The target is the UPF0102 protein EZJ44_01970 from Actinomycetaceae.

Target sequence: MSNESYFVETPLVDELLRCSRQDLGRWGEACARRYLENHDFVVYESNWRTRGGELDVIGYDPKREAIVAVEVKTRRRIGAGRPEEAITPAKLQRLRALLVQWVLNSGLHPNKLAIDSVGVHVQTHGYTLQHIKDIV

Starting nanobody, numbered sequentially rather than by an antibody scheme: ELQLVESGGGLVQAGGSLTVSCAASGDTFNINVMGWSRQAPGKERELVAEISRVGFPYYADTVKGRFTISRDNAKNTLYLQMNSLKPEDTAMYYCAADTWDPFSDDPTHWGQGTQVTVSG

Modelled complex:
């Protein structure tokens, strides 16, 4: 499991600190997608939904030769309150099952599947982005 | 486990200055954002200031221009320099650290607090 952290400047901070939770989440997913593409991932799809659940970002990491589902959490302001949904063992198992379903529908034949996590935290002048590979 | 211990609180005259510190120990590798919140008697806890891993600060409007947050990543220590103190700054000051932990539903860790009392 590796943990990489970045700070990215943006002029949008005031807007991001005040927008709806839904708009913040959409923005955070866009940030994660852009980050992944800039780090050699091939992003196949975002916001894939089925009756059994959803995956935030699905892509291919050539370094691991893996198709990866990336869970994205976006936050602003430390200690501001509501817990975000944890990736419990049950949720992790569900995410793996959803990724298998996506792969079966895709016609792709990956060597591996993986689940990653990306955290985005909005702050003054920009945001931090933290990428954790192969979450366990 | 991550532990946060505040120090430096005390009694100070209005208009005076005080610095509080927070030492982080234990599992400090995953700390992302650190900050200070305060709680006065009968009031809700409020964010005072926060600072990113790379040193960019945020301040609540009520303290902007008077308070300075900083962190020393080599010492795992967070500071809050408080100038031009007012009686309304009287509160218990809590250090907080937000970790990136996808397996936790509450990633925020809190210290026990240090009391700041501004008289006059």
């Amino acid at each position: 499991m590796s943990n990489e952290s970045y700070f990215v400047e943006t002029p949008l901070v005031d807007e991001l600190l005040r927008c709806s939770r839904q708009d913040l989440g959409r923005w955070g997913e866009a940030c994660a997608r852009r980050y992944l593409e800039n780090h050699d991932f091939v992003v196949y799809e975002s916001n894939w939904r089925t009756r059994g659940g959803e995956l935030d970002v699905i892509g291919y990491d050539p370094k691991r030769e893996a198709i990866v589902a990336v869970e994205v959490k976006t936050r602003r302001r430390i200690g501001a309150g509501r817990p975000e949904e944890a990736i419990t063992p049950a949720k992790l198992q569900r995410l793996r099952a959803l990724l298998v379903q996506w792969v079966l529908n895709s016609g792709l034949h990956p060597n591996k599947l993986a689940i990653d996590s990306v955290g985005v935290h909005v702050q003054t002048h920009g945001y931090t982005l933290q990428h954790i590979k192969d979450i366990v | 486990e991550l532990q946060l211990v505040e120090s430096g609180g005390g009694l100070v005259q209005a208009g005076g200055s005080l610095t509080v510190s927070c030492a982080a120990s234990g599992d400090t590798f995953n700390i992302n954002v650190m900050g200070w919140s305060r709680q006065a008697p009968g009031k809700e806890r409020e964010l005072v200031a926060e600072i990113s891993r790379v040193g960019f600060p945020y301040y609540a409007d009520t303290v902007k221009g008077r308070f300075t947050i900083s962190r020393d990543n080599a010492k795992n220590t967070l500071y809050l320099q408080m100038n031009s103190l007012k009686p309304e700054d009287t509160a218990m000051y809590y250090c907080a650290a937000d970790t990136w932990d996808p397996f936790s539903d509450d990633p925020t860790h809190w210290g026990q607090g240090t009391q700041v009392t501004v008289s006059g």

All structures and effects here are computed by a structure prediction model, not measured.

Is the D105->G mutant predicted to bind less or more avidly than its parent, the starting nanobody? D105, in the binder's CDR3, only grazes target P83, E84 and A86.

Result: About equally avidly, by prediction. Glycine stays at the margin, near target R82, P83 and A86, so the acidic side chain seems to contribute little. The parent, always the best design so far, stays the same.

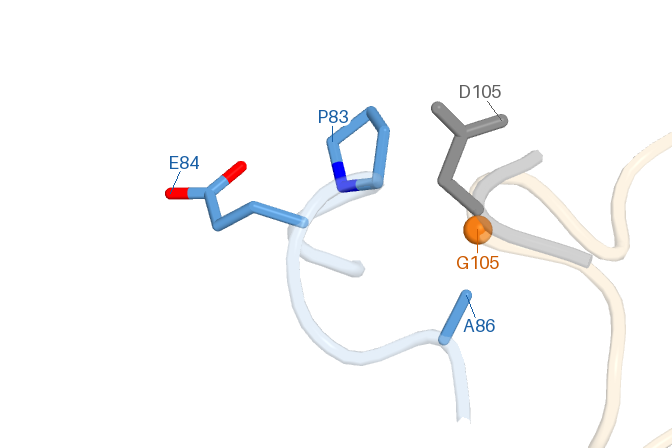
D105->G near target P83, E84 and A86, with the old side chain gray, the new one orange and target residues blue. Dashes in these pictures mark polar contacts in a single prediction; the discussion ignores those that don't recur across predictions.

What's the binding verdict on E50->M/W100->Y? Binder E50, in CDR2, rests against target I78 and hydrogen-bonds to its backbone, while W100, in CDR3, lies against target R75, G119 and Q130.

Result: Unfavorable, with weaker predicted binding. The model cannot place this mutant reliably. Methionine cannot reproduce the glutamate's hydrogen bond and tyrosine offers a smaller ring system, so either mutation could be responsible.

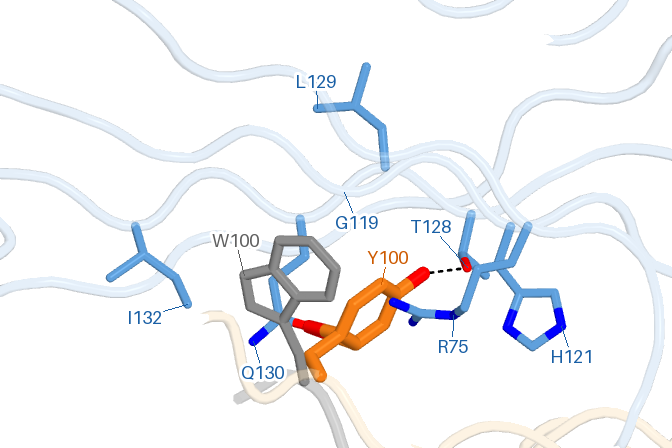
W100->Y with target R75, G119, H121 and Q130.

Is the interaction likely to be reinforced by W100->L? This replaces the binder tryptophan that meets target R75, G119 and Q130 with a smaller, aliphatic side chain.

Result: No, it is predicted to stay much as it is. Leucine keeps the contact with target Q130 and leans on H121. Tryptophan itself appears dispensable when another hydrophobic group takes its place.

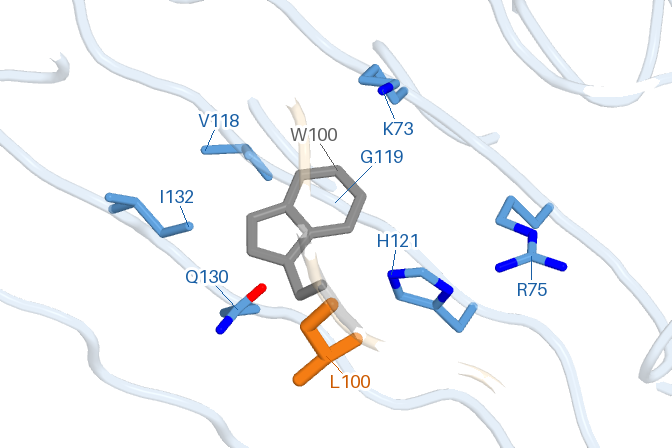
W100->L with target R75, G119, H121 and Q130.

Does E50->T make the modelled binder hold on less or more avidly? It shortens the CDR2 side chain that touches target I78 and hydrogen-bonds to its backbone.

Result: Less avidly in the model, which finds no dependable binding arrangement. Threonine is uncharged and probably too short to reach that backbone. Losing E50 may also have hurt the earlier double mutant, although methionine is not tested alone.

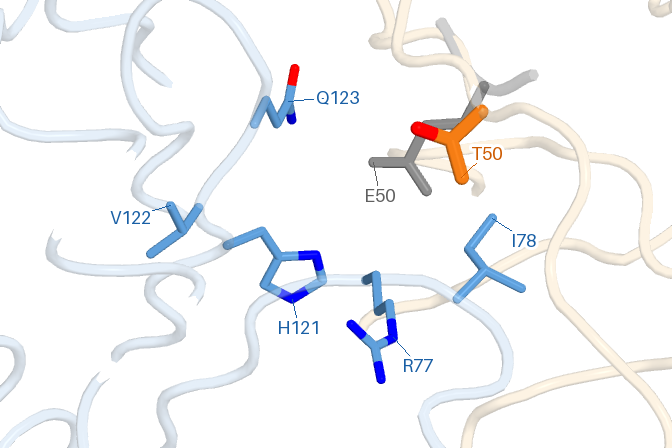
E50->T with target R77, I78 and Q123.

What's the verdict on P102->Y/S104->L, both in CDR3? Binder P102 sits against target S117 and I132 and shares a backbone hydrogen bond with I87. Binder S104 merely brushes target K73, E84 and A86.

Result: Unfavorable, with weaker computed binding and an uncertain placement. Removing the proline may disturb the loop shape behind that backbone bond, but its effect cannot be separated from the leucine's.

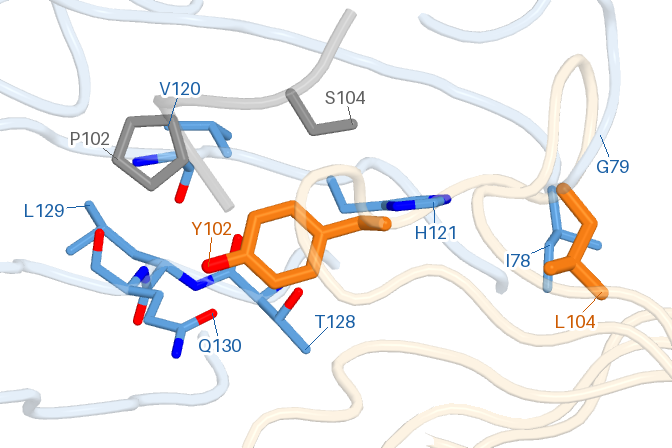
P102->Y/S104->L laid onto the parent's pose, with target I78, G119, H121 and Q130.

Is F103->E likely to reinforce the interaction? The binder's F103, in CDR3, nestles against I135 and V136 at the end of the target sequence.

Result: No, the prediction is that it undermines it, and no trustworthy complex emerges. A charged glutamate is costly to strip of water, and these nonpolar target side chains presumably offer it nothing in return.

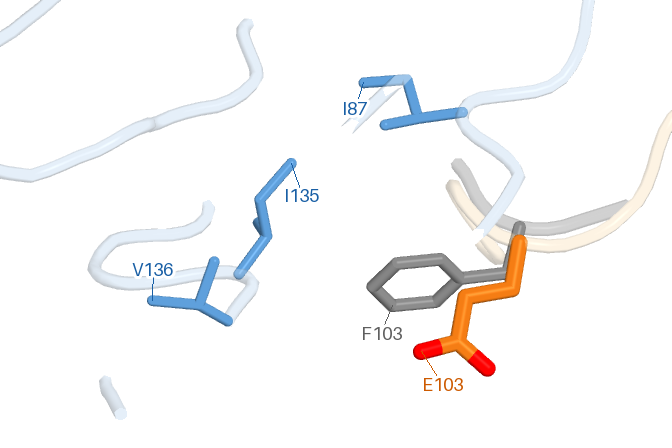
F103->E with target I87, I135 and V136.

Should we expect M34->N/S104->F to bind less or more avidly than the parent? Binder M34, in CDR1, has only slight contact with target I78, as binder S104 does with target K73, E84 and A86.

Result: Less avidly, the model predicts, without settling on a pose. Such light contacts do not explain the loss. M34 usually points into a nanobody's core, where asparagine would fit poorly, though the bulky phenylalanine could also be at fault.

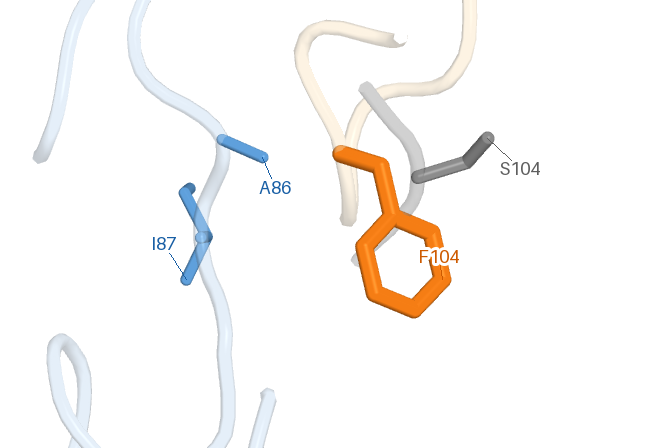
S104->F with target A86 and I87.

What's the binding verdict on T108->D? This threonine, late in the binder's CDR3, skims target I78 and G79.

Result: Unfavorable, as binding is predicted to weaken. The mutant's position on the target is too uncertain to read contacts from. One possibility is that a negative charge sits badly so near the hydrophobic target I78.

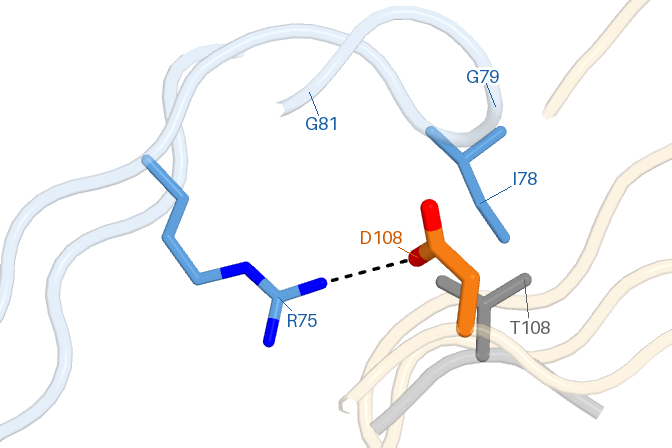
T108->D with target R75, I78, G79 and G81.

Is the interaction likely to be reinforced by N30->G/F56->P? Binder N30, in CDR1, hydrogen-bonds to target N3, and binder F56, in CDR2, rests on target F7 and H125.

Result: No, the computed interaction is about unchanged. Binder G30 bonds through its backbone to target Q130, while the backbone of binder F29 takes up target N3. The proline keeps target F7 but loses H125. These gains and losses may roughly cancel.

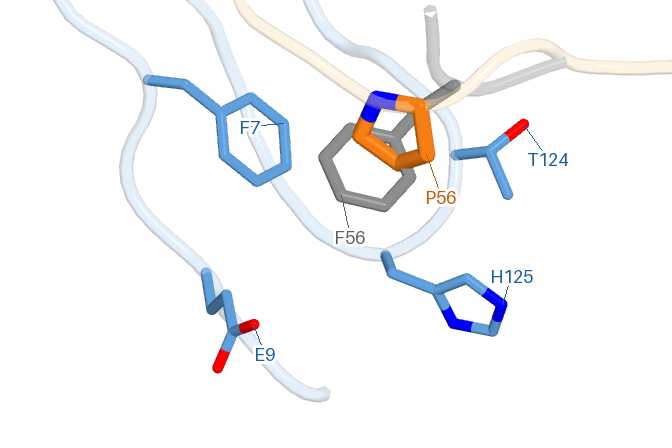
F56->P with target F7, E9, T124 and H125.

Is S52->L expected to bind less or more avidly than the parent? The small S52 of the binder's CDR2 fits against target Q123.

Result: Less avidly, by prediction, and with no convincing docked structure. There may be too little room beside target Q123 for a branched leucine, which also lacks serine's polarity.

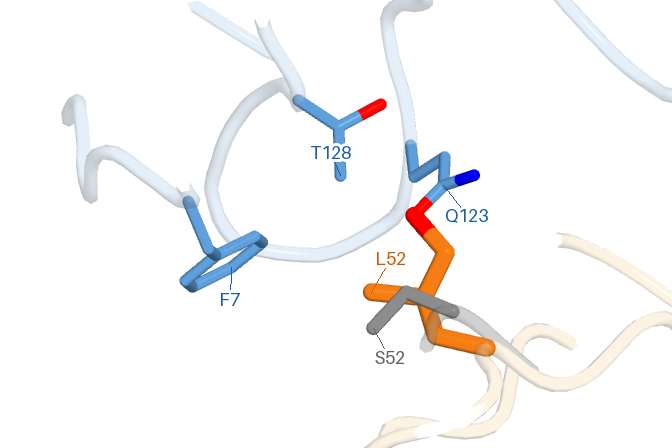
S52->L with target F7, Q123 and T128.

What's the verdict on F56->Y? It adds a hydroxyl to the CDR2 ring that lies against target F7 and H125.

Result: Favorable, with stronger predicted binding, and this mutant becomes the parent. Y56 keeps both contacts, adds target T124 and hydrogen-bonds to target E9. The gain plausibly comes from reaching that carboxylate while preserving the ring's fit, since neither phenylalanine nor proline has a side-chain donor.

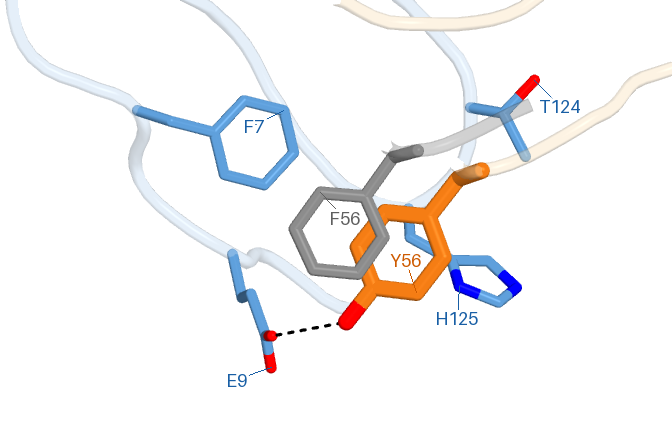
F56->Y with target F7, E9, T124 and H125.

Is N32->D likely to reinforce the interaction? In the new parent, N32 of CDR1 hydrogen-bonds to target H121 and T128 and sits snugly against the latter.

Result: Yes, it is predicted to, and the mutation is carried forward. D32 keeps those bonds and adds one to target Q123. Elsewhere, binder W100 gains contact with target V120 and H121, while binder D98 loses its bond to H121. Aspartate has nearly the shape of asparagine but is a stronger hydrogen-bond acceptor, which probably suits this cluster of donors.

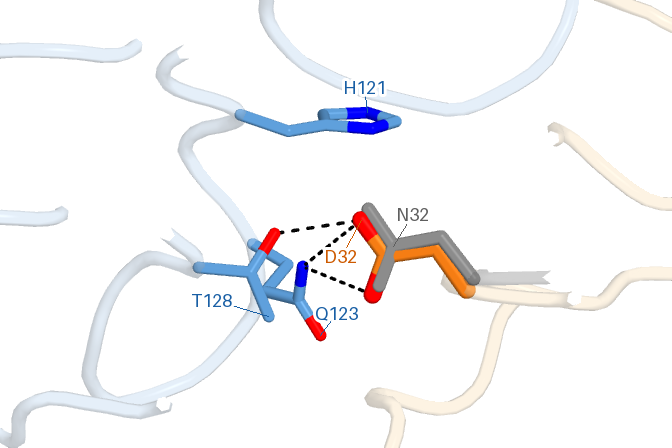
N32->D with target H121, Q123 and T128.

Does the S104->K mutant bind less or more avidly in the model? Binder S104 still lies at the fringe of target K73, E84 and A86.

Result: Equally avidly, as far as the prediction can tell, so the parent stays. Lysine only brushes the same residues and forms no salt bridge with target E84, which may be why its charge brings no benefit.

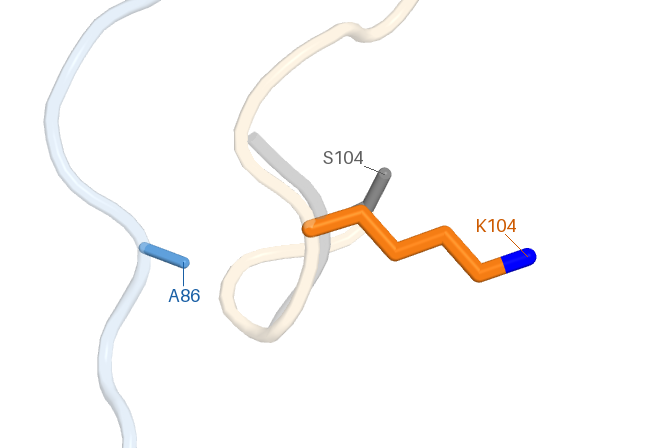
S104->K beside target A86.

What's the binding verdict on S104->K/D106->F? In the binder's CDR3, S104 has just those glancing contacts, and D106 scarcely reaches target P83.

Result: Favorable, with stronger computed binding, and both mutations enter the parent. K104 remains peripheral, but F106 settles against target K73, T74, R75, G119, V120 and H121, and its backbone hydrogen-bonds to R75. Binder W100 shifts off target R75 toward K73 and V118, and binder D98 gains a salt bridge with R75.

Because S104->K alone changes little in the same parent, D106->F probably drives the gain. An aromatic ring can cover both the target's strand surface and the long aliphatic stems of its lysine and arginine.

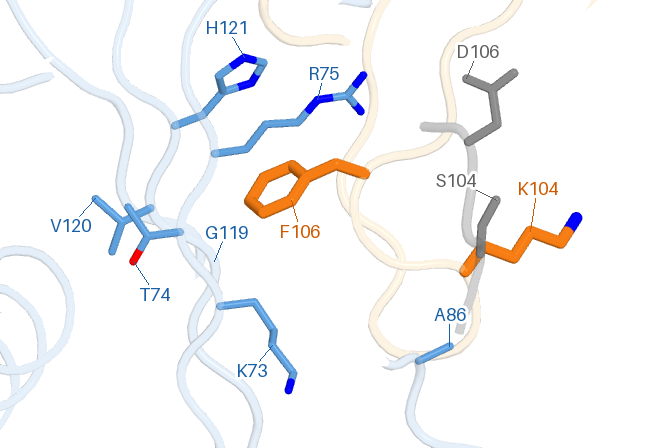
S104->K/D106->F with the old binder laid onto the new pose, showing target K73, R75, A86 and H121.

Is the interaction likely to be reinforced by R53->S? Binder R53, in CDR2, hydrogen-bonds to target S5, lies along T128 and bonds through its own backbone to Q123.

Result: No, it is expected to be undermined. Serine makes only faint contact with target Q123 and T128, and both hydrogen bonds disappear. The salt bridge from binder D98 to target R75 is lost as well. Arginine's reach seems to matter here.

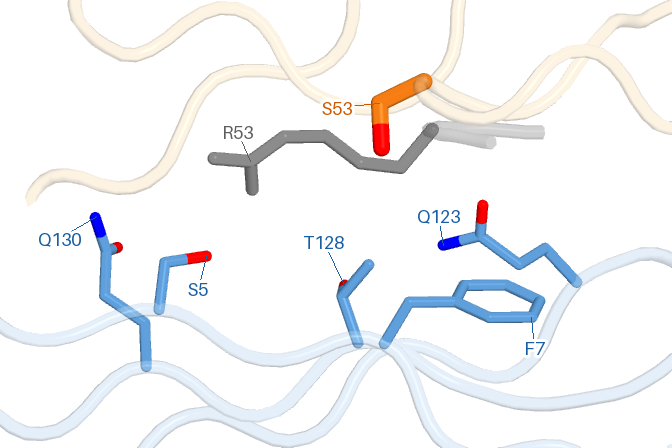
R53->S with target S5, Q123 and T128.

Is W100->F/D105->G predicted to bind less or more avidly than the parent? Binder W100 now contacts target K73, V118, G119, Q130 and I132. Binder D105 rests on target A86, close to the like charge of target E84.

Result: More avidly, by prediction, and both mutations are kept. F100 lies across target G119, V120, H121, T128 and Q130, G105 makes only light contacts, and binder F106 gains target R76. The smaller ring may fit better alongside F106, while glycine may relieve repulsion and let the loop adjust. D105->G alone is neutral in the starting design, but the loop has since changed, so neither mutation can take sole credit.

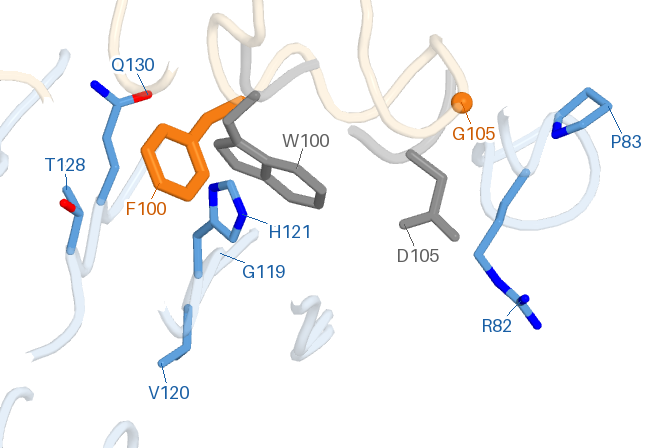
W100->F/D105->G with target R82, P83, G119, H121 and Q130.

Which design comes out best overall? The one carrying N32->D/F56->Y/W100->F/S104->K/D105->G/D106->F is predicted to bind far better than the starting nanobody, and its interface is modelled with confidence.

Final sequence: ELQLVESGGGLVQAGGSLTVSCAASGDTFNIDVMGWSRQAPGKERELVAEISRVGYPYYADTVKGRFTISRDNAKNTLYLQMNSLKPEDTAMYYCAADTFDPFKGFPTHWGQGTQVTVSG

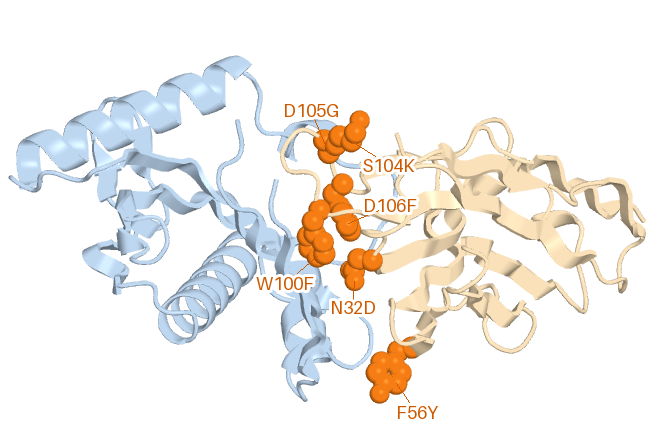
The final complex, with the target pale blue, the binder pale orange and the side chains that differ from the start as orange spheres.

What does this target want from a binder? The predictions favor a hydrophobic CDR3. Binder F106 covers target R75 through I78 and H121, F100 lies on the strands around target G119 and Q130, and F103 meets target I87, L92 and I135. Binder P102 pairs its backbone with target I87, and binder D98 pairs its charge with target R75. Position 100 tolerates some variety in hydrophobic side chains, while the peripheral positions 104 and 105 accept lysine and glycine, respectively.

In CDR1 and CDR2, the predictions favor well-placed polar groups: aspartate at 32 for target Q123 and T128, glutamate at 50 for target R77 and the I78 backbone, a long arginine at 53 for target S5, and tyrosine at 56 for target F7 and E9.

They argue against shortening binder E50 or R53, adding bulk at 52, or placing an acid at 103 or 108. P102->Y/S104->L and M34->N/S104->F are also disfavored, though the evidence applies only to each pair as a whole.